# Reading the interface of a minibinder against ParE

The starting design is a helical minibinder of 68 residues. It lays its second and third helices, and the loop between them, against a mostly helical face of the plasmid stabilization system protein ParE from Desulfovibrionaceae. All structures and binding effects here are computed rather than measured, and may be mistaken.

Target sequence: MGNDAWSVRWTEGALEDFAEIIRYILVNEGSVTARELTDIIRKDAGQRLKTLPMRGHLVPELLQVSREYKEIHIKGFRMVYLPLKAEKTVWIMLVTRAQRSISSMLRKRLMPSVQNKSTPHN

Starting binder sequence: MMSERARKRAEEIAKVLKELRKRGGKKFPFTDEEIKELAEIFPYFPDDNPKLLLKAIIEVYKKFKKEQ

On binder helix 2, Ile41 rests against target Leu26, Ala34 and Arg35, while Tyr44 lies along target Arg35, Thr38 and Asp39. In the binder's loop, Phe45 meets target Leu15, Phe18, Ala19 and Ile22, and Pro46 reaches target Trp10, Phe18 and Arg42. On binder helix 3, Lys55 forms a salt bridge with target Glu16, Val60 covers target Ala19, Ile22 and Arg23, and Phe64 touches target Leu26.

Every mutation is in the binder. Each trial is made from, and compared with, the baseline, meaning the best design so far.

## Trial 1: Phe64Trp

Q: The Phe64Trp variant and the baseline bind ParE about equally. True or false?

A: False; the variant is predicted to bind worse. Phe64 on helix 3 leans on target Leu26, but with the larger tryptophan the binder has no reliable placement, so contacts cannot explain the loss. The starting design remains the baseline.

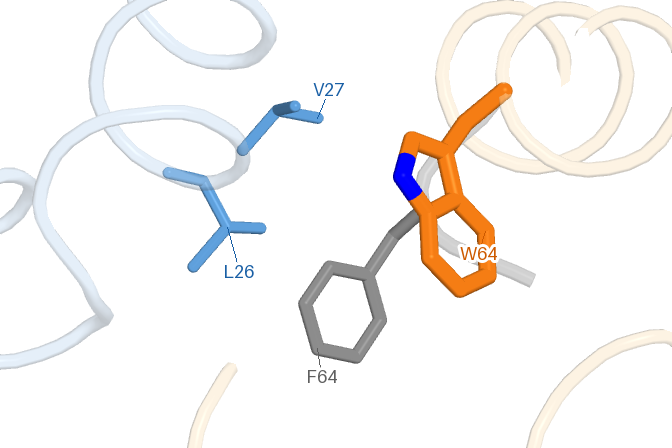
Phe64Trp is laid onto the earlier pose beside target Leu26 and Val27, with the old side chain gray, the new one orange and target residues blue. Here and below, any dashes link polar atoms that lie close in one sampled model; a bond that most other predictions lack is treated as absent in the text.

## Trial 2: Leu52Ile+Glu59Tyr

Q: Does Leu52Ile+Glu59Tyr give ParE a stronger partner than the baseline?

A: Yes, a stronger predicted partner. On helix 3, Leu52 touches target Glu12 and Leu15, whereas isoleucine keeps only Leu15. Glu59 has no lasting contact, but tyrosine lies against target Ala19 and Glu20 and hydrogen bonds to Glu20. Elsewhere, binder Glu67 loses touch with target Val27.

Replacing a negative charge with a hydrogen bond donor plausibly suits this acidic spot, though neither mutation is tested alone. Both carry forward.

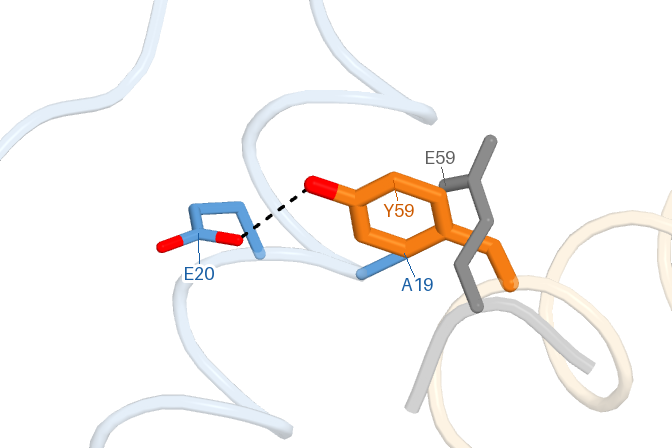
Glu59Tyr is shown with target Ala19 and Glu20.

## Trial 3: Ile41Tyr

Q: Would Ile41Tyr be a gain or a loss for binding?

A: A large predicted loss. In this baseline, Ile41 on helix 2 fits against target Ile22, Ala34 and Arg35. The tyrosine variant finds no convincing position, perhaps because a long, rigid ring needs more room than this site offers. Isoleucine stays.

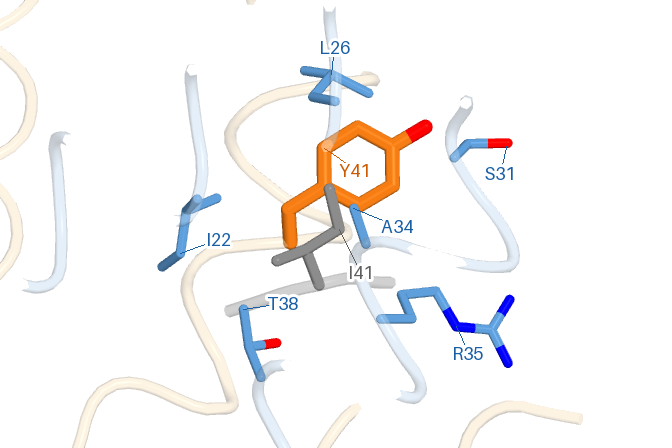
Ile41Tyr is shown among target Ile22, Leu26, Ser31, Ala34, Arg35 and Thr38.

## Trial 4: Phe64Trp

Q: Would Phe64Trp disrupt binding in the current baseline?

A: No, it greatly enhances predicted binding. Phenylalanine and tryptophan both contact target Leu26 and Val27 here, and binder Glu67 regains its contact with target Val27. The broader ring may cover this hydrophobic patch more fully.

The same mutation loses in trial 1, so its value appears to depend on Leu52Ile+Glu59Tyr, possibly through how helix 3 sits. Trp64 joins the baseline.

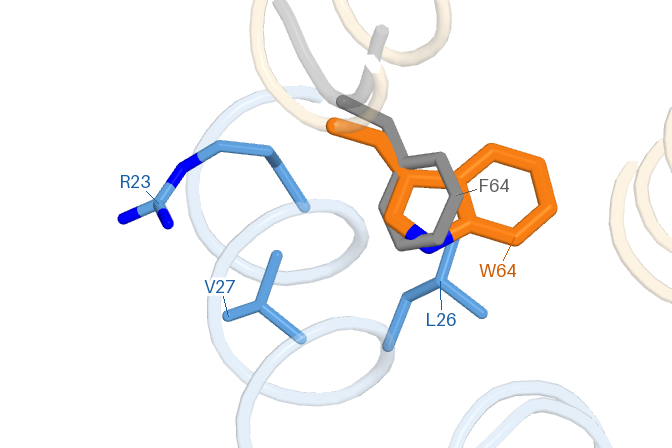
Phe64Trp is shown with target Arg23, Leu26 and Val27.

## Trial 5: Asp47Thr

Q: Can you tell whether Asp47Thr improves or worsens binding?

A: It improves predicted binding. This loop position touches target Leu15 before and after, so the contacts alone do not explain the gain. An uncharged side chain may be a more comfortable neighbor for leucine than a carboxylate, which is costly to shield from water. Thr47 carries forward.

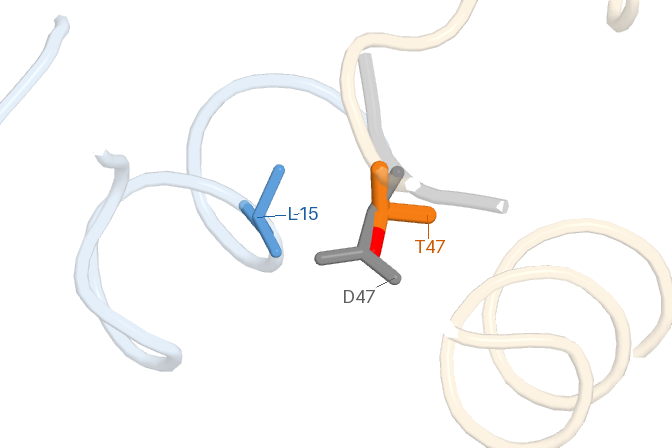
Asp47Thr is shown beside target Leu15.

## Trial 6: Trp64Phe

Q: Does Trp64Phe leave binding intact?

A: No, it is predicted to impair binding. Phenylalanine still meets target Leu26 and Val27, and binder Tyr44 even gains a backbone hydrogen bond to target Arg42. The result agrees with trial 4: with Ile52 and Tyr59 present, the larger ring seems to suit the patch better. Trp64 stays.

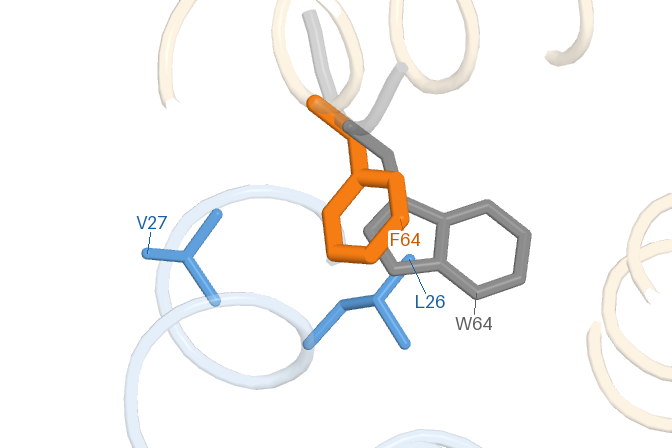
Trp64Phe is shown against target Leu26 and Val27.

## Trial 7: Glu40Arg+Ile41Ser

Q: The Glu40Arg+Ile41Ser variant and the baseline bind about equally. True or false?

A: False; the variant is predicted to bind far worse. On helix 2, position 40 only grazes target Arg35 with either side chain. Ile41 sits against target Leu26, Ser31, Ala34 and Arg35, whereas serine merely brushes Ile22, Leu26 and Arg35. The binder shifts, and its Val60 loses target Ile22.

A positive charge near target Arg35, a polar group on a largely nonpolar surface, or both could be responsible. Neither mutation is kept.

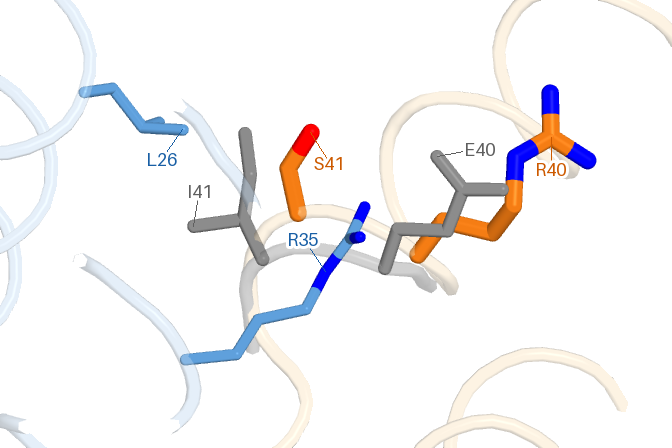
Glu40Arg+Ile41Ser is shown near target Leu26 and Arg35, with the old binder laid onto the new pose.

## Trial 8: Val60Tyr+Glu67Ile

Q: Does Val60Tyr+Glu67Ile offer ParE a stronger partner than the baseline?

A: No, a far weaker one is predicted. On helix 3, Val60 nestles against target Ala19, Ile22 and Arg23, and Glu67 touches target Val27. The variant cannot be placed with confidence. Tyrosine may crowd the space that valine fills, but its effect cannot be separated from that of Glu67Ile. Both are dropped.

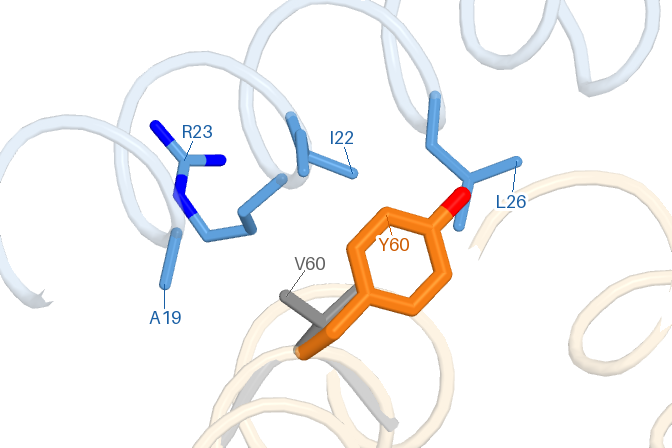
Val60Tyr is laid onto the earlier pose with target Ala19, Ile22, Arg23 and Leu26.

## Trial 9: Pro46Met

Q: Is Pro46Met a gain or a loss for binding?

A: A large loss, by prediction. Pro46 presses against target Trp10, Leu15 and Phe18, and with methionine no dependable complex emerges. Proline both restrains the backbone and presents a compact ring to aromatic neighbors. Flexible methionine, though hydrophobic, probably cannot replace those features. The baseline holds.

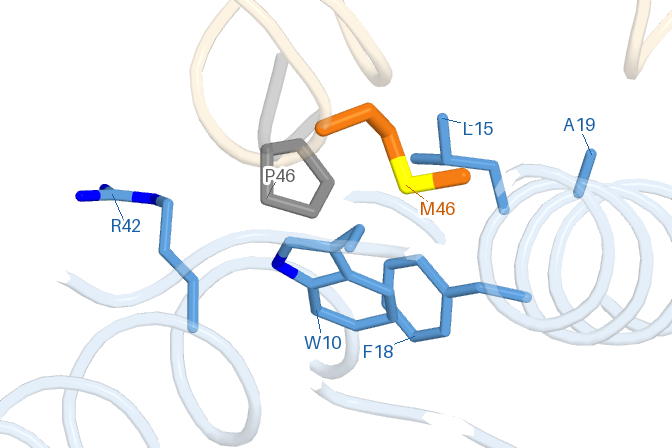
Pro46Met is shown with target Trp10, Leu15, Phe18, Ala19 and Arg42.

## Trial 10: Pro46Trp

Q: Would Pro46Trp disrupt binding?

A: Yes, predicted binding is severely disrupted. Proline's fit against target Trp10, Leu15 and Phe18 gives way to an uncertain placement. Together with the methionine result, this suggests that compactness or loop shape matters more here than added hydrophobic surface. Pro46 stays.

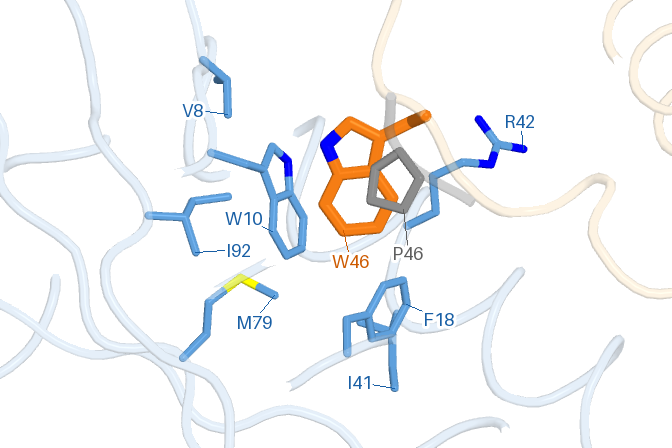
Pro46Trp is shown with the target's Val8, Trp10, Phe18, Ile41, Arg42, Met79 and Ile92.

## Trial 11: Thr47Val

Q: Does Thr47Val improve or worsen binding?

A: It worsens predicted binding sharply. Thr47 touches target Leu15, while the valine variant has no well-defined position on ParE. Valine is about the same size, with a methyl in place of the hydroxyl. Since aspartate and threonine both allow a defined complex, a side-chain oxygen may help organize the loop, although the target contacts do not show this. Threonine is retained.

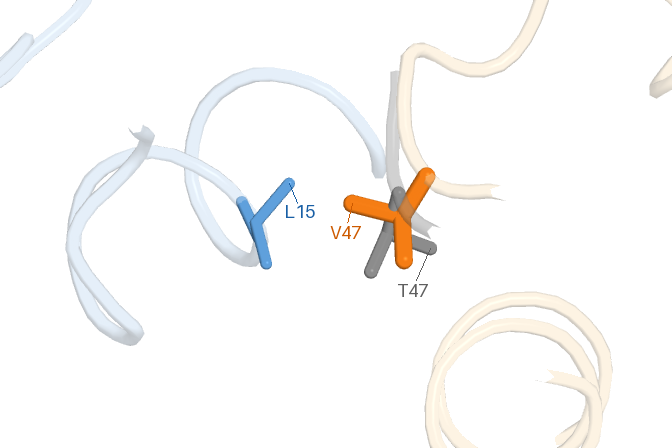
Thr47Val is shown next to target Leu15.

## Trial 12: Phe45Ile

Q: Does binding stay intact with Phe45Ile?

A: No, it is expected to be badly impaired. From the loop, Phe45 spans target Leu15, Phe18, Ala19 and Ile22, the hydrophobic center of the site. With isoleucine, the binder's position is unresolved. A shorter, branched side chain probably cannot fill the space that the flat ring occupies. Phe45 stays.

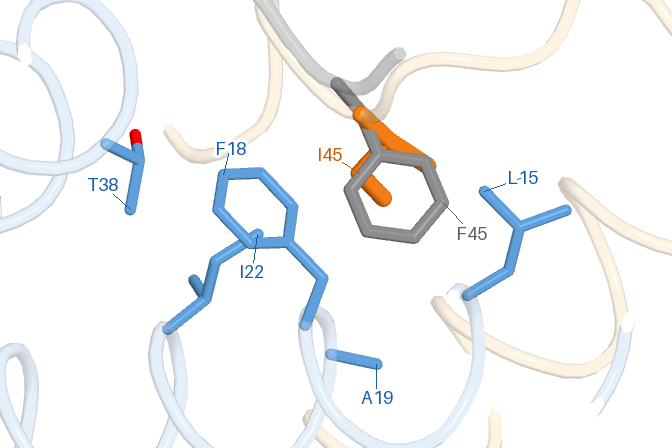
Phe45Ile is shown among target Leu15, Phe18, Ala19, Ile22 and Thr38.

## Trial 13: Lys63Asn

Q: The Lys63Asn variant and the baseline bind about equally. True or false?

A: True, they are predicted to bind about equally. Either side chain on helix 3 rests against target Arg23, and binder Glu37 picks up a hydrogen bond to target Ser31. Removing a positive charge beside arginine brings no clear benefit, perhaps because water already screens the repulsion. The baseline keeps Lys63.

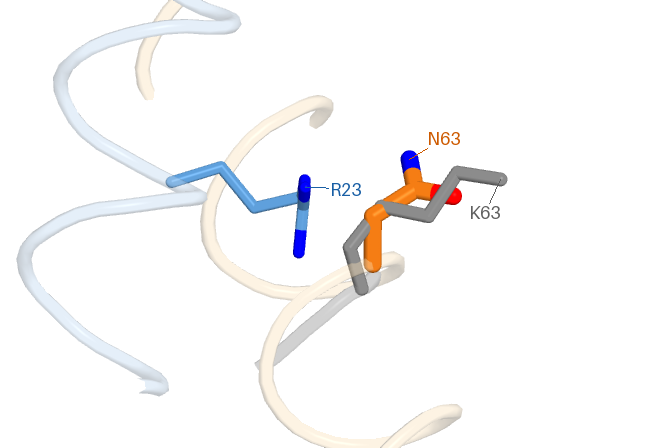
Lys63Asn is shown beside target Arg23.

## Trial 14: Glu37Gln+Pro46Trp

Q: Would Glu37Gln+Pro46Trp make a stronger partner for ParE than the baseline?

A: No, a much weaker predicted partner. In the baseline, Glu37 on helix 2 touches target Ser31, and Pro46 meets target Trp10, Leu15 and Phe18. The variant yields no trustworthy arrangement. Pro46Trp alone causes a large loss in trial 10, so this says little about Glu37Gln beyond its failure to compensate. Neither carries forward.

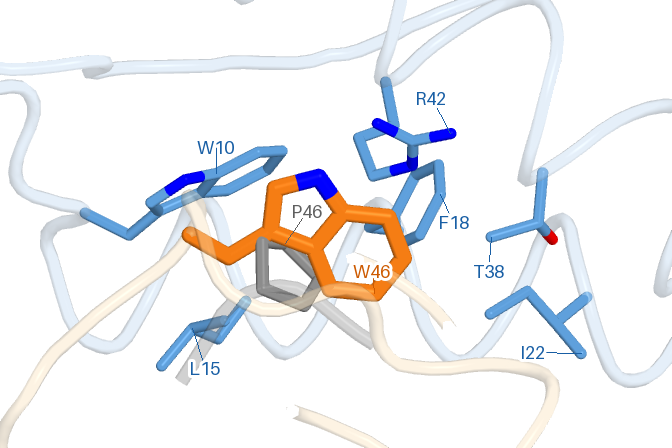
Pro46Trp is shown with target Trp10, Leu15, Phe18, Ile22, Thr38 and Arg42.

## Trial 15: Ile41Ala

Q: Would Ile41Ala be a gain or a loss?

A: Neither; predicted binding is about the same. Isoleucine contacts target Leu26, Ser31, Ala34 and Arg35, while alanine keeps only Ser31, and binder Val60 loses target Ile22. However, binder Met2 now reaches target Arg35, and binder Glu40 meets target Ser31 and Val32.

These new contacts may offset the lost ones. The result also suggests that lost bulk alone does not explain trial 7. Ile41 remains in the baseline.

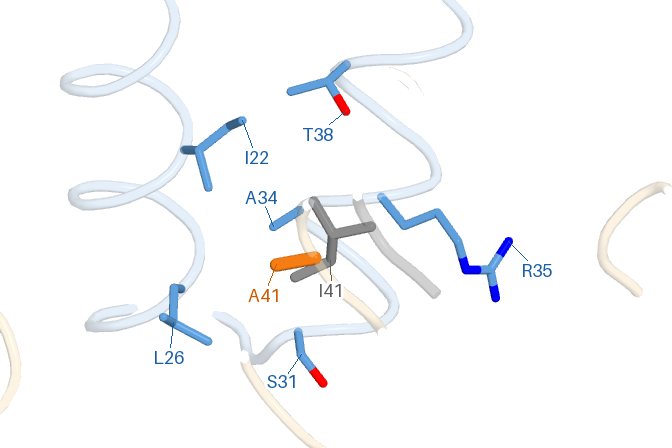
Ile41Ala is shown among target Ile22, Leu26, Ser31, Ala34, Arg35 and Thr38.

## Trial 16: Phe45Tyr+Val60Glu

Q: Would Phe45Tyr+Val60Glu disrupt binding?

A: Yes, the predicted disruption is large. Phe45 in the loop and Val60 on helix 3 converge on target Ala19 and Ile22, and the variant has no credible docked position. Burying a hydroxyl or a carboxylate on this nonpolar surface is probably costly, though either mutation could dominate. The baseline is unchanged.

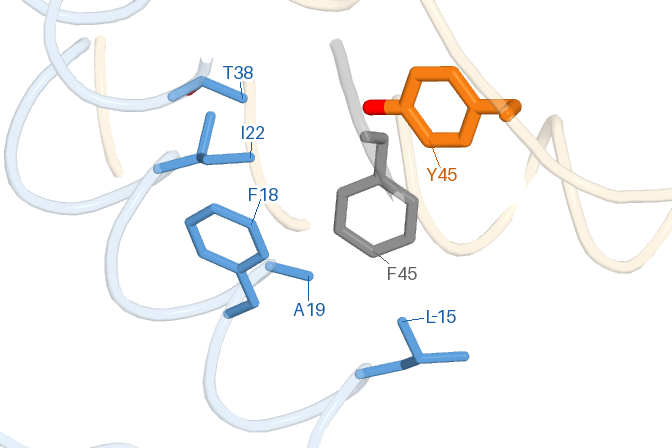
Phe45Tyr is laid onto the earlier pose with target Leu15, Phe18, Ala19, Ile22 and Thr38.

## The overall best design

The best design carries Asp47Thr+Leu52Ile+Glu59Tyr+Phe64Trp. It is predicted to bind far better than the start, and its interface is modelled with confidence.

Final binder sequence: MMSERARKRAEEIAKVLKELRKRGGKKFPFTDEEIKELAEIFPYFPTDNPKILLKAIIYVYKKWKKEQ

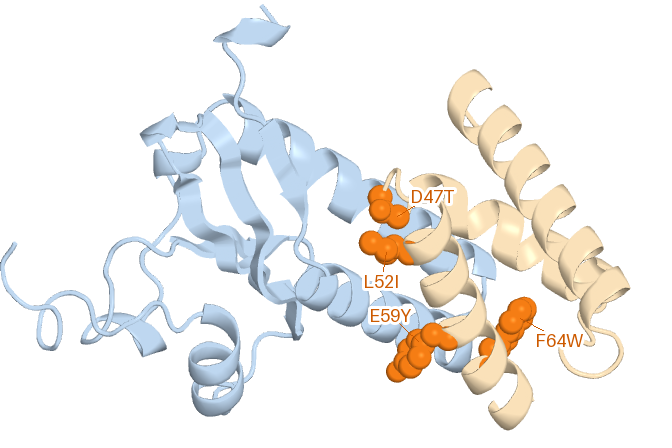
The whole final complex shows ParE in pale blue and the binder in pale orange, with side chains that differ from the start as orange spheres.

## What ParE wants from a binder

The predictions favor close nonpolar coverage of target Trp10, Leu15, Phe18, Ala19 and Ile22, supplied by the binder's flat Phe45, compact Pro46 and small Val60. At binder position 47, they prefer threonine, polar but uncharged, to aspartate or valine.

Along helix 3, they favor Ile52 together with a Tyr59 that hydrogen bonds to target Glu20. In that setting, Trp64 is the preferred ring over target Leu26 and Val27. Binder Lys55 pairs with target Glu12 and Glu16, and binder Phe42 and Tyr44 extend the interface along helix 2, though no trial tests them.

Binder position 41 accepts isoleucine or alanine, and position 63 lysine or asparagine. The predictions argue against tyrosine at 41, isoleucine at 45 and large side chains at 46. With less certainty, because the mutations come in pairs, they also discourage arginine at 40, serine at 41, tyrosine at 45, and bulk or charge at 60.